# Substitutions in a nanobody modelled against a Eubacteriaceae thioesterase-like protein

The target was a fluoroacetyl-CoA-specific thioesterase-like domain-containing protein from Eubacteriaceae.

Target sequence: MEKLIGKTGEAKIIVEKEHTAKCVKSGDLEVFATPMMIALMEEAACNLIQKGLKAGETTVGVQIDVKHIAPTPIGNEARAKATLLEADGKKLTFEVEASDGKGVIGKGRHKRMVVDQERFLKNAIK

Starting nanobody, numbered sequentially along the chain: QVQLQESGGGLVQAGGSLRLSCAASGTIFSLLSMGWYRQAPGKERELVASISRIGSRDYADSVKGRFTISRDNAKNTVYLQMNSLKPEDTAVYYCAVRFGGGRMLRSRVNYWGQGTQVTVSS

Backbone model:
Amino acid sequence: MEKLIGKTGEAKIIVEKEHTAKCVKSGDLEVFATPMMIALMEEAACNLIQKGLKAGETTVGVQIDVKHIAPTPIGNEARAKATLLEADGKKLTFEVEASDGKGVIGKGRHKRMVVDQERFLKNAIK
Amino acid sequence: QVQLQESGGGLVQAGGSLRLSCAASGTIFSLLSMGWYRQAPGKERELVASISRIGSRDYADSVKGRFTISRDNAKNTVYLQMNSLKPEDTAVYYCAVRFGGGRMLRSRVNYWGQGTQVTVSS
């Protein structure tokens, strides 16, 4: 993980009906939903750090603090970047940014925790 | 156990089309990233196309513009639409699934299909 500090992961999608606020019920309009922008940011973070995970490890999101500052219509590409700022034991802190063809559409901070997949699920179910 | 059922392979003339399907069972389909790999005789298995849980798509350069990956969470199925097929596309095609976030990586594939033959004649 420490070797990934300062490195950036990316993810992109074409905004479709399924990604809209209307479709995911986070709003009334057919524009890129804030929850889906956040999911794209999380995918960008995962794309970066999956190379540093041991067998049986995954990460879970534990904090998101972002602003969504511009709308993106259906048909446009949305991109997210996640830069690893800090790895403190199992806690990972990212700077996240999303953009479309017009510019930045959102930014902020995101934290994830490295967990053992099986143990985490077992504790969640009990 | 996750089970993968592939279909849609066969023999087709160059320039033709095929649609591969892979139905997944034994898990929550919406949690999967899915993809298609292919292996031609004497070559290594290579990624053809993948689709993440949120719909992020990746394609091999050799198939961009000709192949389209899609998923239908209601039917627990991933599709590969293959258009403008060439003899070089001849291979066994394997459905691949992984759990977790992130881009499809061969080393993180959790389950493979049995494979379906695609043969493109000139």

Every structure and binding outcome described here was predicted by computation, with no experimental measurement.

## 1. S52D and G102E

The first mutant combined S52D in CDR2 with G102E in CDR3 and was computed to be strongly unfavorable. Nanobody Ser52 had hydrogen-bonded to Glu43 on a target helix, while Gly102 grazed the target's Cys46, Asn47 and Gln50. The mutant could not be placed reliably. Repulsion between the new aspartate and Glu43 was a plausible contributor, and the starting sequence remained the working design.

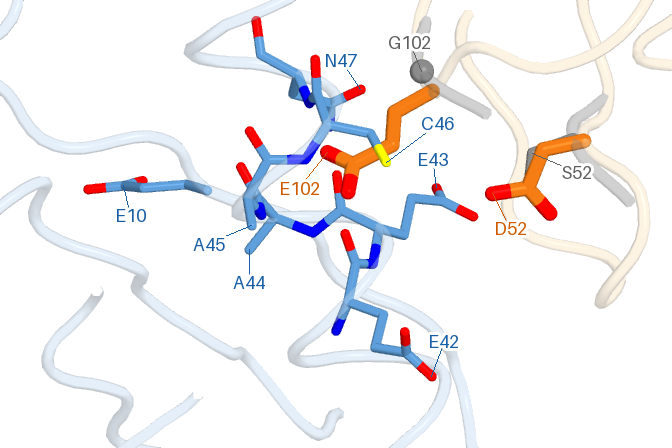
G102E and S52D, overlaid on the earlier pose near target Glu43, Cys46 and Asn47, with old side chains gray, new ones orange and target residues blue. Dashes in these pictures mark polar contacts in a single prediction; the discussion ignores those that don't recur across predictions.

## 2. S52N, R103L and L105Y

Together, S52N, R103L and L105Y were computed to be unfavorable. In the original CDR3, Arg103 hydrogen-bonded through its backbone to target Asn47 and Gln50 and rested against Asn47, while Leu105 lay against Gln50. Asparagine at position 52 could still donate a hydrogen bond and tyrosine offered a broad packing surface, but no dependable pose showed whether either was used.

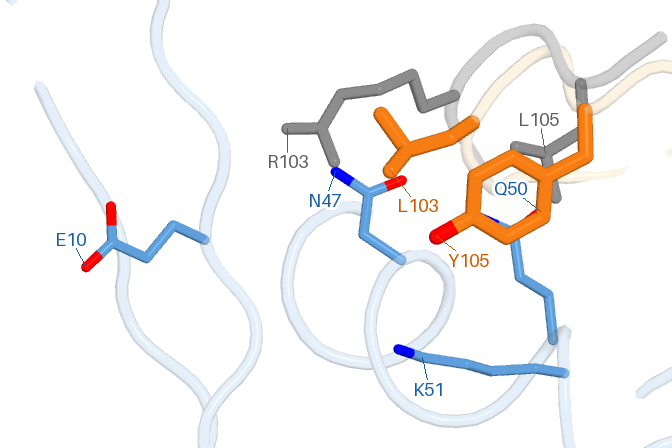
R103L and L105Y beside target Asn47, Gln50 and Lys51.

## 3. R98Q and R103P

The CDR3 pair R98Q and R103P was computed to be markedly unfavorable, leaving the binding mode unresolved. Both arginines had formed hydrogen bonds with target Gln50. The shorter glutamine may not have reached it, and proline, which lacks an amide hydrogen and restricts the backbone, may have disturbed the main-chain bonding at position 103.

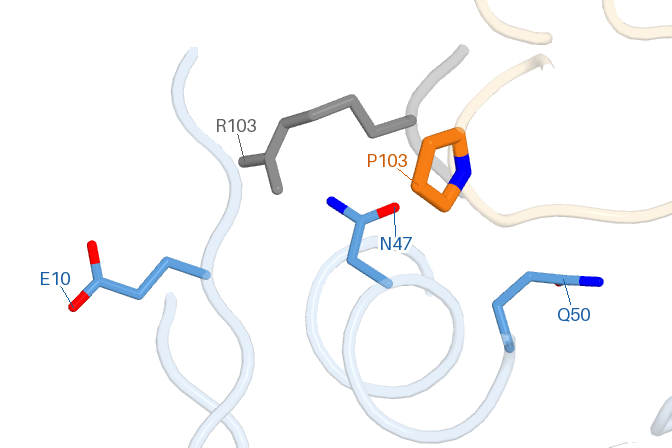
R103P with target Asn47 and Gln50.

## 4. S52R, S56D and G102L

A mutant carrying S52R, S56D and G102L was computed to be highly unfavorable. Nanobody Ser56 had shared target Glu43 with Ser52 and also hydrogen-bonded to the backbone of target Lys12. Although arginine complements glutamate in charge, it is far longer than serine, and aspartate brought an acid to the same site. With no credible pose, these effects could not be separated from the bulk added at position 102.

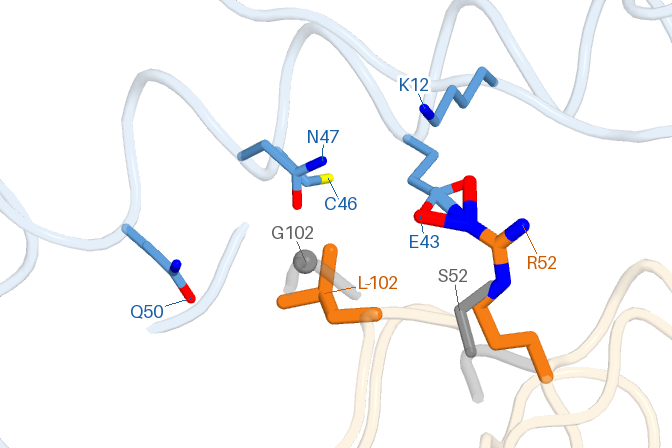
G102L and S52R among target Lys12, Glu43, Cys46, Asn47 and Gln50.

## 5. R57N and R98M

Replacing two arginines through R57N and R98M was computed to be strongly unfavorable. Arg57 in CDR2 had formed a salt bridge with target Glu16, which neutral asparagine could not reproduce. Methionine was likewise a poor substitute for the hydrogen bond from Arg98 to target Gln50. Either loss might have explained the uncertain placement.

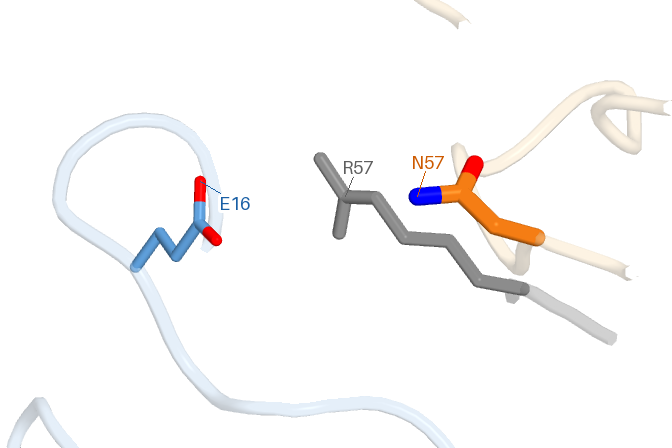
R57N near target Glu16.

## 6. S52L and I54V

S52L with I54V, both in CDR2, was computed to be very unfavorable and yielded no reliable complex. Ile54 had nestled against target Met36, Ala39, Leu40 and Glu43, with its backbone hydrogen-bonded to target His19. Valine offered less surface to this largely hydrophobic helical patch, while leucine removed the Ser52 hydroxyl that had engaged Glu43.

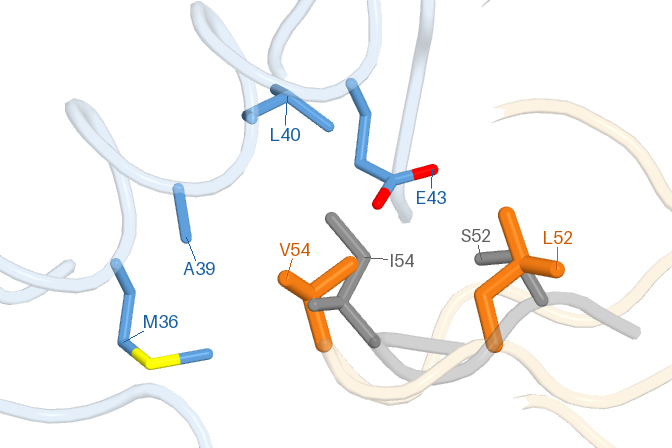
I54V and S52L with target Met36, Ala39, Leu40 and Glu43.

## 7. S56M, R57K and G101Y

The combination of S56M, R57K and G101Y was computed to be markedly unfavorable. Lysine preserved the charge that had paired with target Glu16, but methionine lacked the Ser56 hydroxyl. In CDR3, Gly101 had only brushed target Cys46 and Gln50, and an aromatic ring may have been too large there. No trustworthy pose was available to distinguish these possibilities.

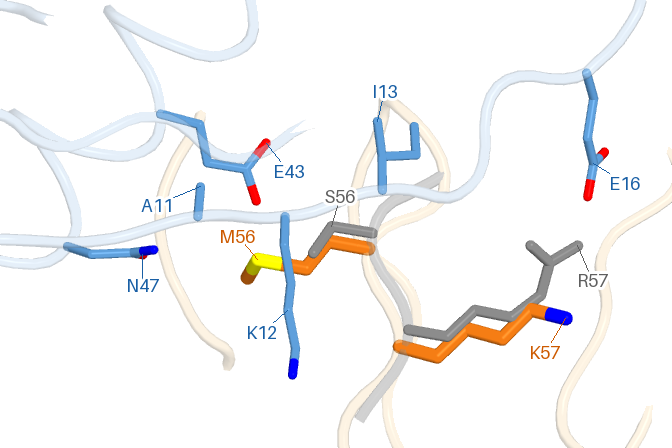
S56M and R57K near target Lys12, Ile13, Glu16 and Glu43.

## 8. I54K, R98N and G101W

Introducing I54K, R98N and G101W gave a mutant that was computed to be highly unfavorable, with an ill-defined orientation. Lysine put a charge where isoleucine had met the target's Met36, Ala39 and Leu40, which was probably costly. Asparagine also shortened the side chain that had reached target Gln50, and tryptophan added still more bulk than tyrosine at position 101.

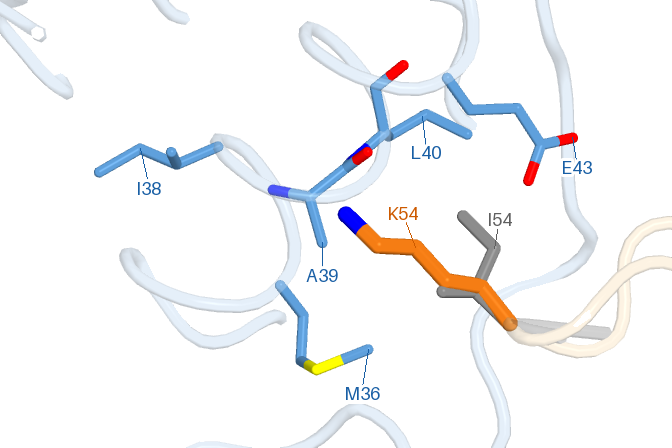
I54K overlaid on the earlier pose beside target Met36, Ala39, Leu40 and Glu43.

## 9. I54L, S56R and R98H

I54L, S56R and R98H were jointly computed to be strongly unfavorable. Leucine kept the hydrophobicity of Ile54 but altered its branching, and histidine had less reach toward target Gln50 than Arg98. Arginine may have crowded the space that Ser56 occupied between target Lys12 and Glu43. These remained conjectures, since the mutant's position on the target was uncertain.

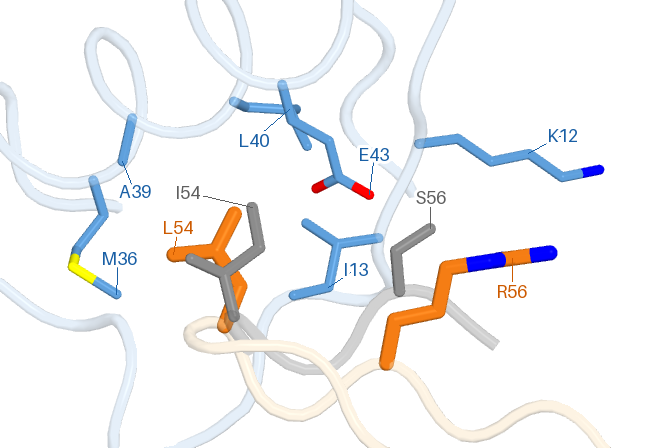
I54L and S56R with target Lys12, Ile13, Met36, Leu40 and Glu43.

## 10. G102A, L105P and R108T

The CDR3 substitutions G102A, L105P and R108T were computed to be very unfavorable, and no convincing pose emerged. Leu105 had leaned on target Gln50, whereas Gly102 made only glancing contacts, as did Arg108 near target Gln50, Leu53 and Glu57. Removing a glycine while adding a proline may have changed the shape of the loop.

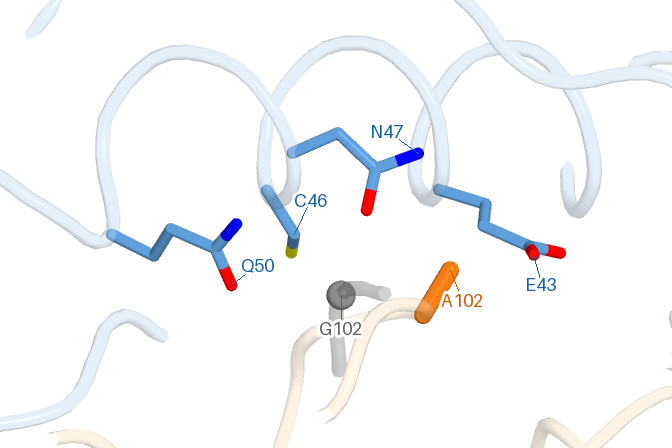
G102A near target Glu43, Cys46, Asn47 and Gln50.

## 11. R57Y and G101I

Pairing R57Y with G101I was computed to be favorable. Position 57 gave up its salt bridge to target Glu16. Tyr57 instead lay along the target strand bearing Lys12, Ile13 and Ile14, made a main-chain hydrogen bond with Lys12, and hydrogen-bonded to target Glu77. Tyrosine suited this surface chemically, having a ring for the nonpolar portions of the strand and a hydroxyl for the acid.

Ile101 packed against target Glu43 and Cys46, where glycine had offered no side chain. Elsewhere, nanobody Arg108 gained a hydrogen bond to the target Gln50 backbone, and Ser56 lost its bond to the Lys12 backbone. Broader packing probably outweighed the losses, although neither substitution was tested alone. Both entered the working design.

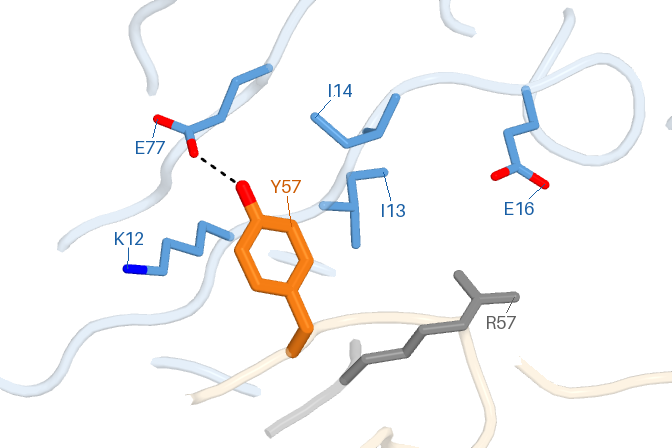
R57Y with target Lys12, Ile13, Ile14, Glu16 and Glu77.

## 12. G55K, S56Y and R103K

On this new background, G55K, S56Y and R103K were computed to be strongly unfavorable. Gly55 had lightly touched target Lys12 and Ile13, and Ser56 had still bonded to target Glu43. Enlarging both may have crowded CDR2 and brought a positive charge near Lys12. The exchange at position 103 was more conservative, but without a dependable pose it could not be excluded.

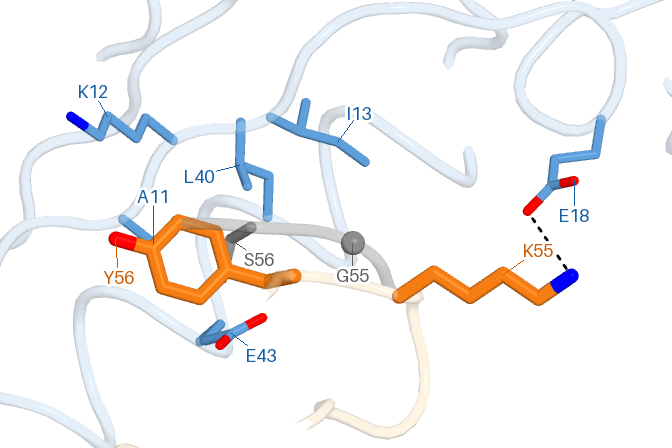
S56Y and G55K near target Lys12, Ile13, Leu40 and Glu43.

## 13. I101L and R103V

I101L with R103V was computed to be unfavorable. Leu101 retained the packing against target Glu43 and Cys46 and extended it to Glu42. Val103 kept both the packing and the backbone hydrogen bond with target Asn47, but lost the bond to Gln50. That loss may have mattered more than the added contact, and the working design was unchanged.

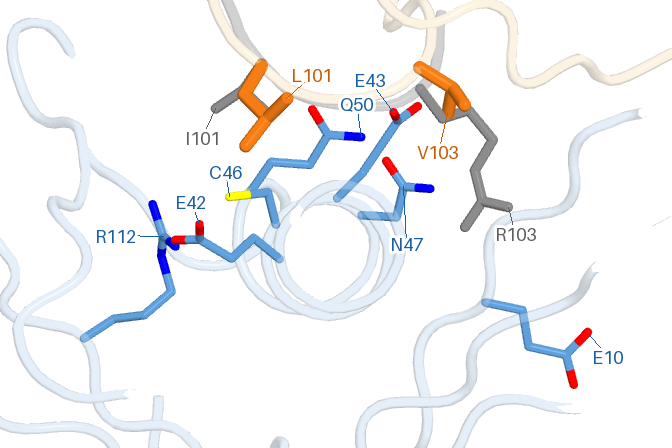
I101L and R103V among target Glu42, Glu43, Cys46, Asn47 and Gln50.

## 14. R98K, R103N and R106L

Exchanging three CDR3 arginines through R98K, R103N and R106L was computed to be favorable. Lys98, another long, positively charged donor, preserved the hydrogen bond to target Gln50. Asn103 maintained the backbone bonds to target Asn47 and Gln50, although it no longer packed against Asn47. Neither residue at position 106 made a persistent target contact.

Meanwhile, nanobody Tyr57 gained packing against target Glu77, and Ile101 lost its packing against Glu43. These modest shifts did not clearly explain the improvement. All three substitutions were carried into the working design.

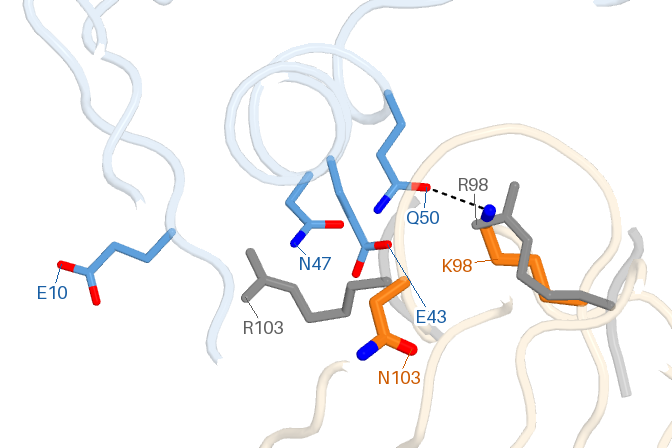
R103N and R98K beside target Glu43, Asn47 and Gln50.

## 15. I54M, I101M and L105Q

The mutant with I54M, I101M and L105Q was computed to be unfavorable. Met54 reproduced the isoleucine's contacts with target His19, Ala39, Leu40 and Glu43. Ile101 had by then been packing against target Cys46 and Leu53, and methionine traded Leu53 for Glu43. Gln105 stayed against target Gln50 but lost the leucine's contact with Lys51.

Nanobody Asn103 gained packing with Asn47 and a further hydrogen bond to Gln50, while Tyr57 lost its packing against Glu77. The lost nonpolar contacts may have outweighed these gains.

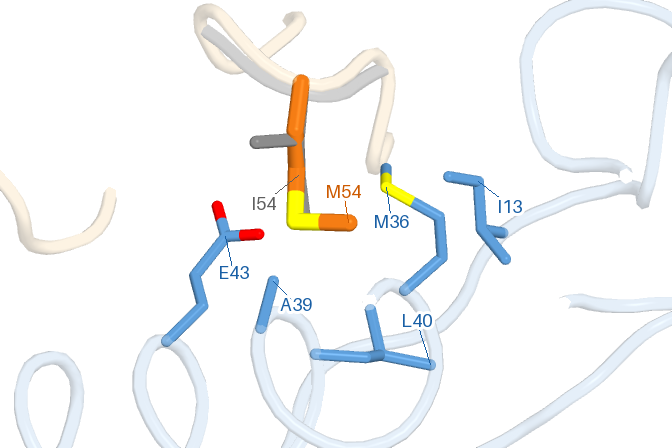
I54M with target Ile13, Met36, Ala39, Leu40 and Glu43.

## 16. S52Y and G102S

S52Y and G102S together were computed to be highly unfavorable and could not be positioned with confidence. Tyrosine retained a hydroxyl but held it much farther from the backbone than Ser52, probably spoiling the bond to target Glu43. Even serine might also have constrained the loop at Gly102, which skirted target Cys46, Asn47 and Gln50.

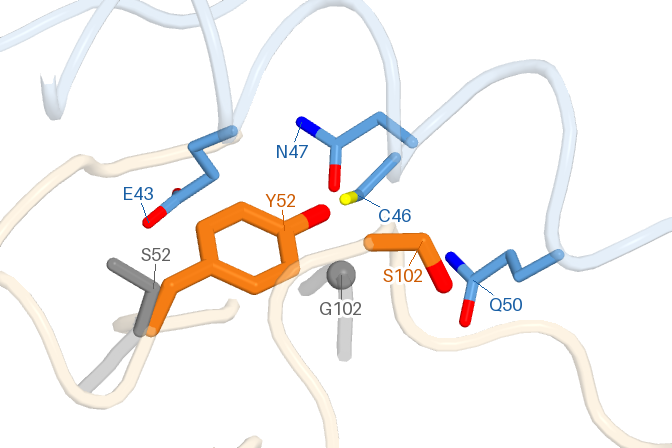
G102S and S52Y overlaid on the earlier pose near target Glu43, Cys46, Asn47 and Gln50.

## 17. I101L and N103L

Placing leucine at two CDR3 positions, I101L and N103L, was computed to be unfavorable. Leu103 kept the backbone bonds to target Asn47 and Gln50 and added packing against Asn47. Leu101 touched target Cys46 but no longer Leu53. As in mutant 13, the result was consistent with a preference for isoleucine at position 101, though position 103 changed on both occasions.

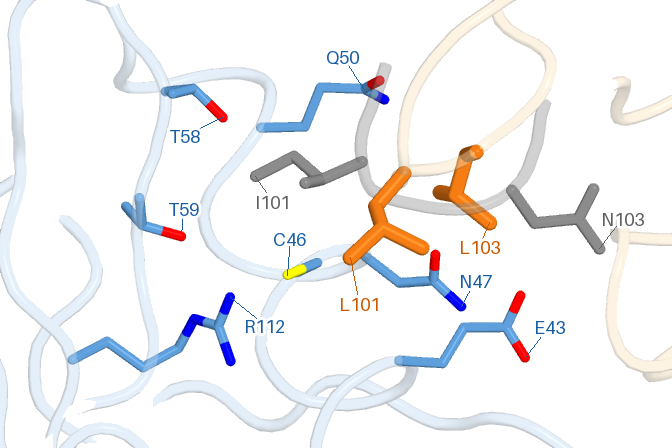
I101L and N103L among target Glu43, Cys46, Asn47, Gln50 and Thr59.

## 18. G55Y, N103R and L105F

G55Y, N103R and L105F were computed to be markedly unfavorable, with no reliable pose. Arginine had already supported the backbone bonds at position 103 in earlier designs, so the aromatic substitutions were likelier causes. Tyrosine may not have fitted where Gly55 grazed target Ile13, and phenylalanine may have disrupted the fit of Leu105 against target Gln50 and Lys51.

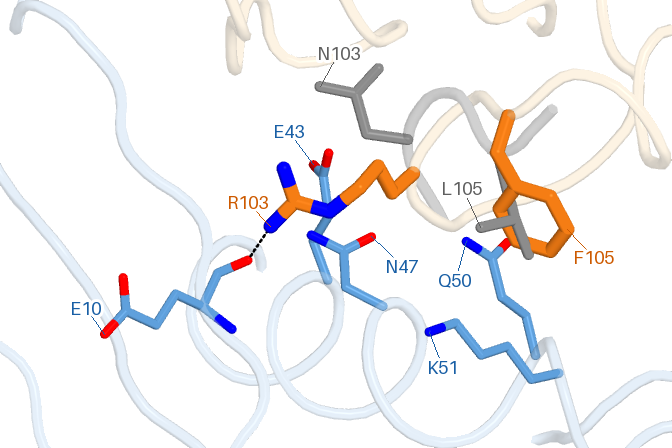
N103R and L105F beside target Asn47, Gln50 and Lys51.

## The resulting design and the preferences of the target

The best design overall was mutant 14, which carried R57Y, R98K, G101I, R103N and R106L. It was computed to be far more favorable than the starting nanobody, with moderate confidence in the modelled interface.

Final sequence: QVQLQESGGGLVQAGGSLRLSCAASGTIFSLLSMGWYRQAPGKERELVASISRIGSYDYADSVKGRFTISRDNAKNTVYLQMNSLKPEDTAVYYCAVKFGIGNMLLSRVNYWGQGTQVTVSS

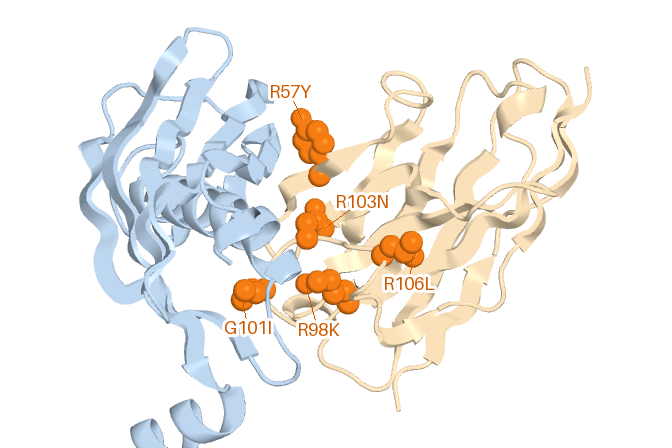
The final complex, with the target pale blue, the nanobody pale orange and the side chains that differ from the start as orange spheres.

In CDR2, the predictions favored small hydroxyl side chains at positions 52 and 56 for target Glu43, and isoleucine at 54 against target Ala39 and Leu40, with its backbone bonded to His19. Tyrosine at 57 supplied packing along the target strand from Lys12 to Ile14 and a hydrogen bond to Glu77.

In CDR3, they favored a long basic donor at 98 for target Gln50, isoleucine at 101 against Cys46 and Leu53, and leucine at 105 against Gln50 and Lys51. Position 103 contributed mainly backbone bonds to target Asn47 and Gln50, with asparagine in the best design. Nanobody Arg108 bonded to the backbone of target Gln50 and Leu53 and packed against Leu53. Framework Lys64 remained close to the like-charged target Lys12, a possible liability that was not tested.

Because substitutions always came in groups, the cautions applied to combinations more firmly than to single residues. The predictions disfavored every mutant that replaced Ser52, Ile54, Gly55, Ser56, Gly102 or Leu105, as well as those with proline in CDR3 or an aromatic ring at 101. Overall, they favored adding well-fitted packing at positions 57 and 101 while preserving the small residues and hydrogen bonds around the target helix bearing Glu43 and Gln50.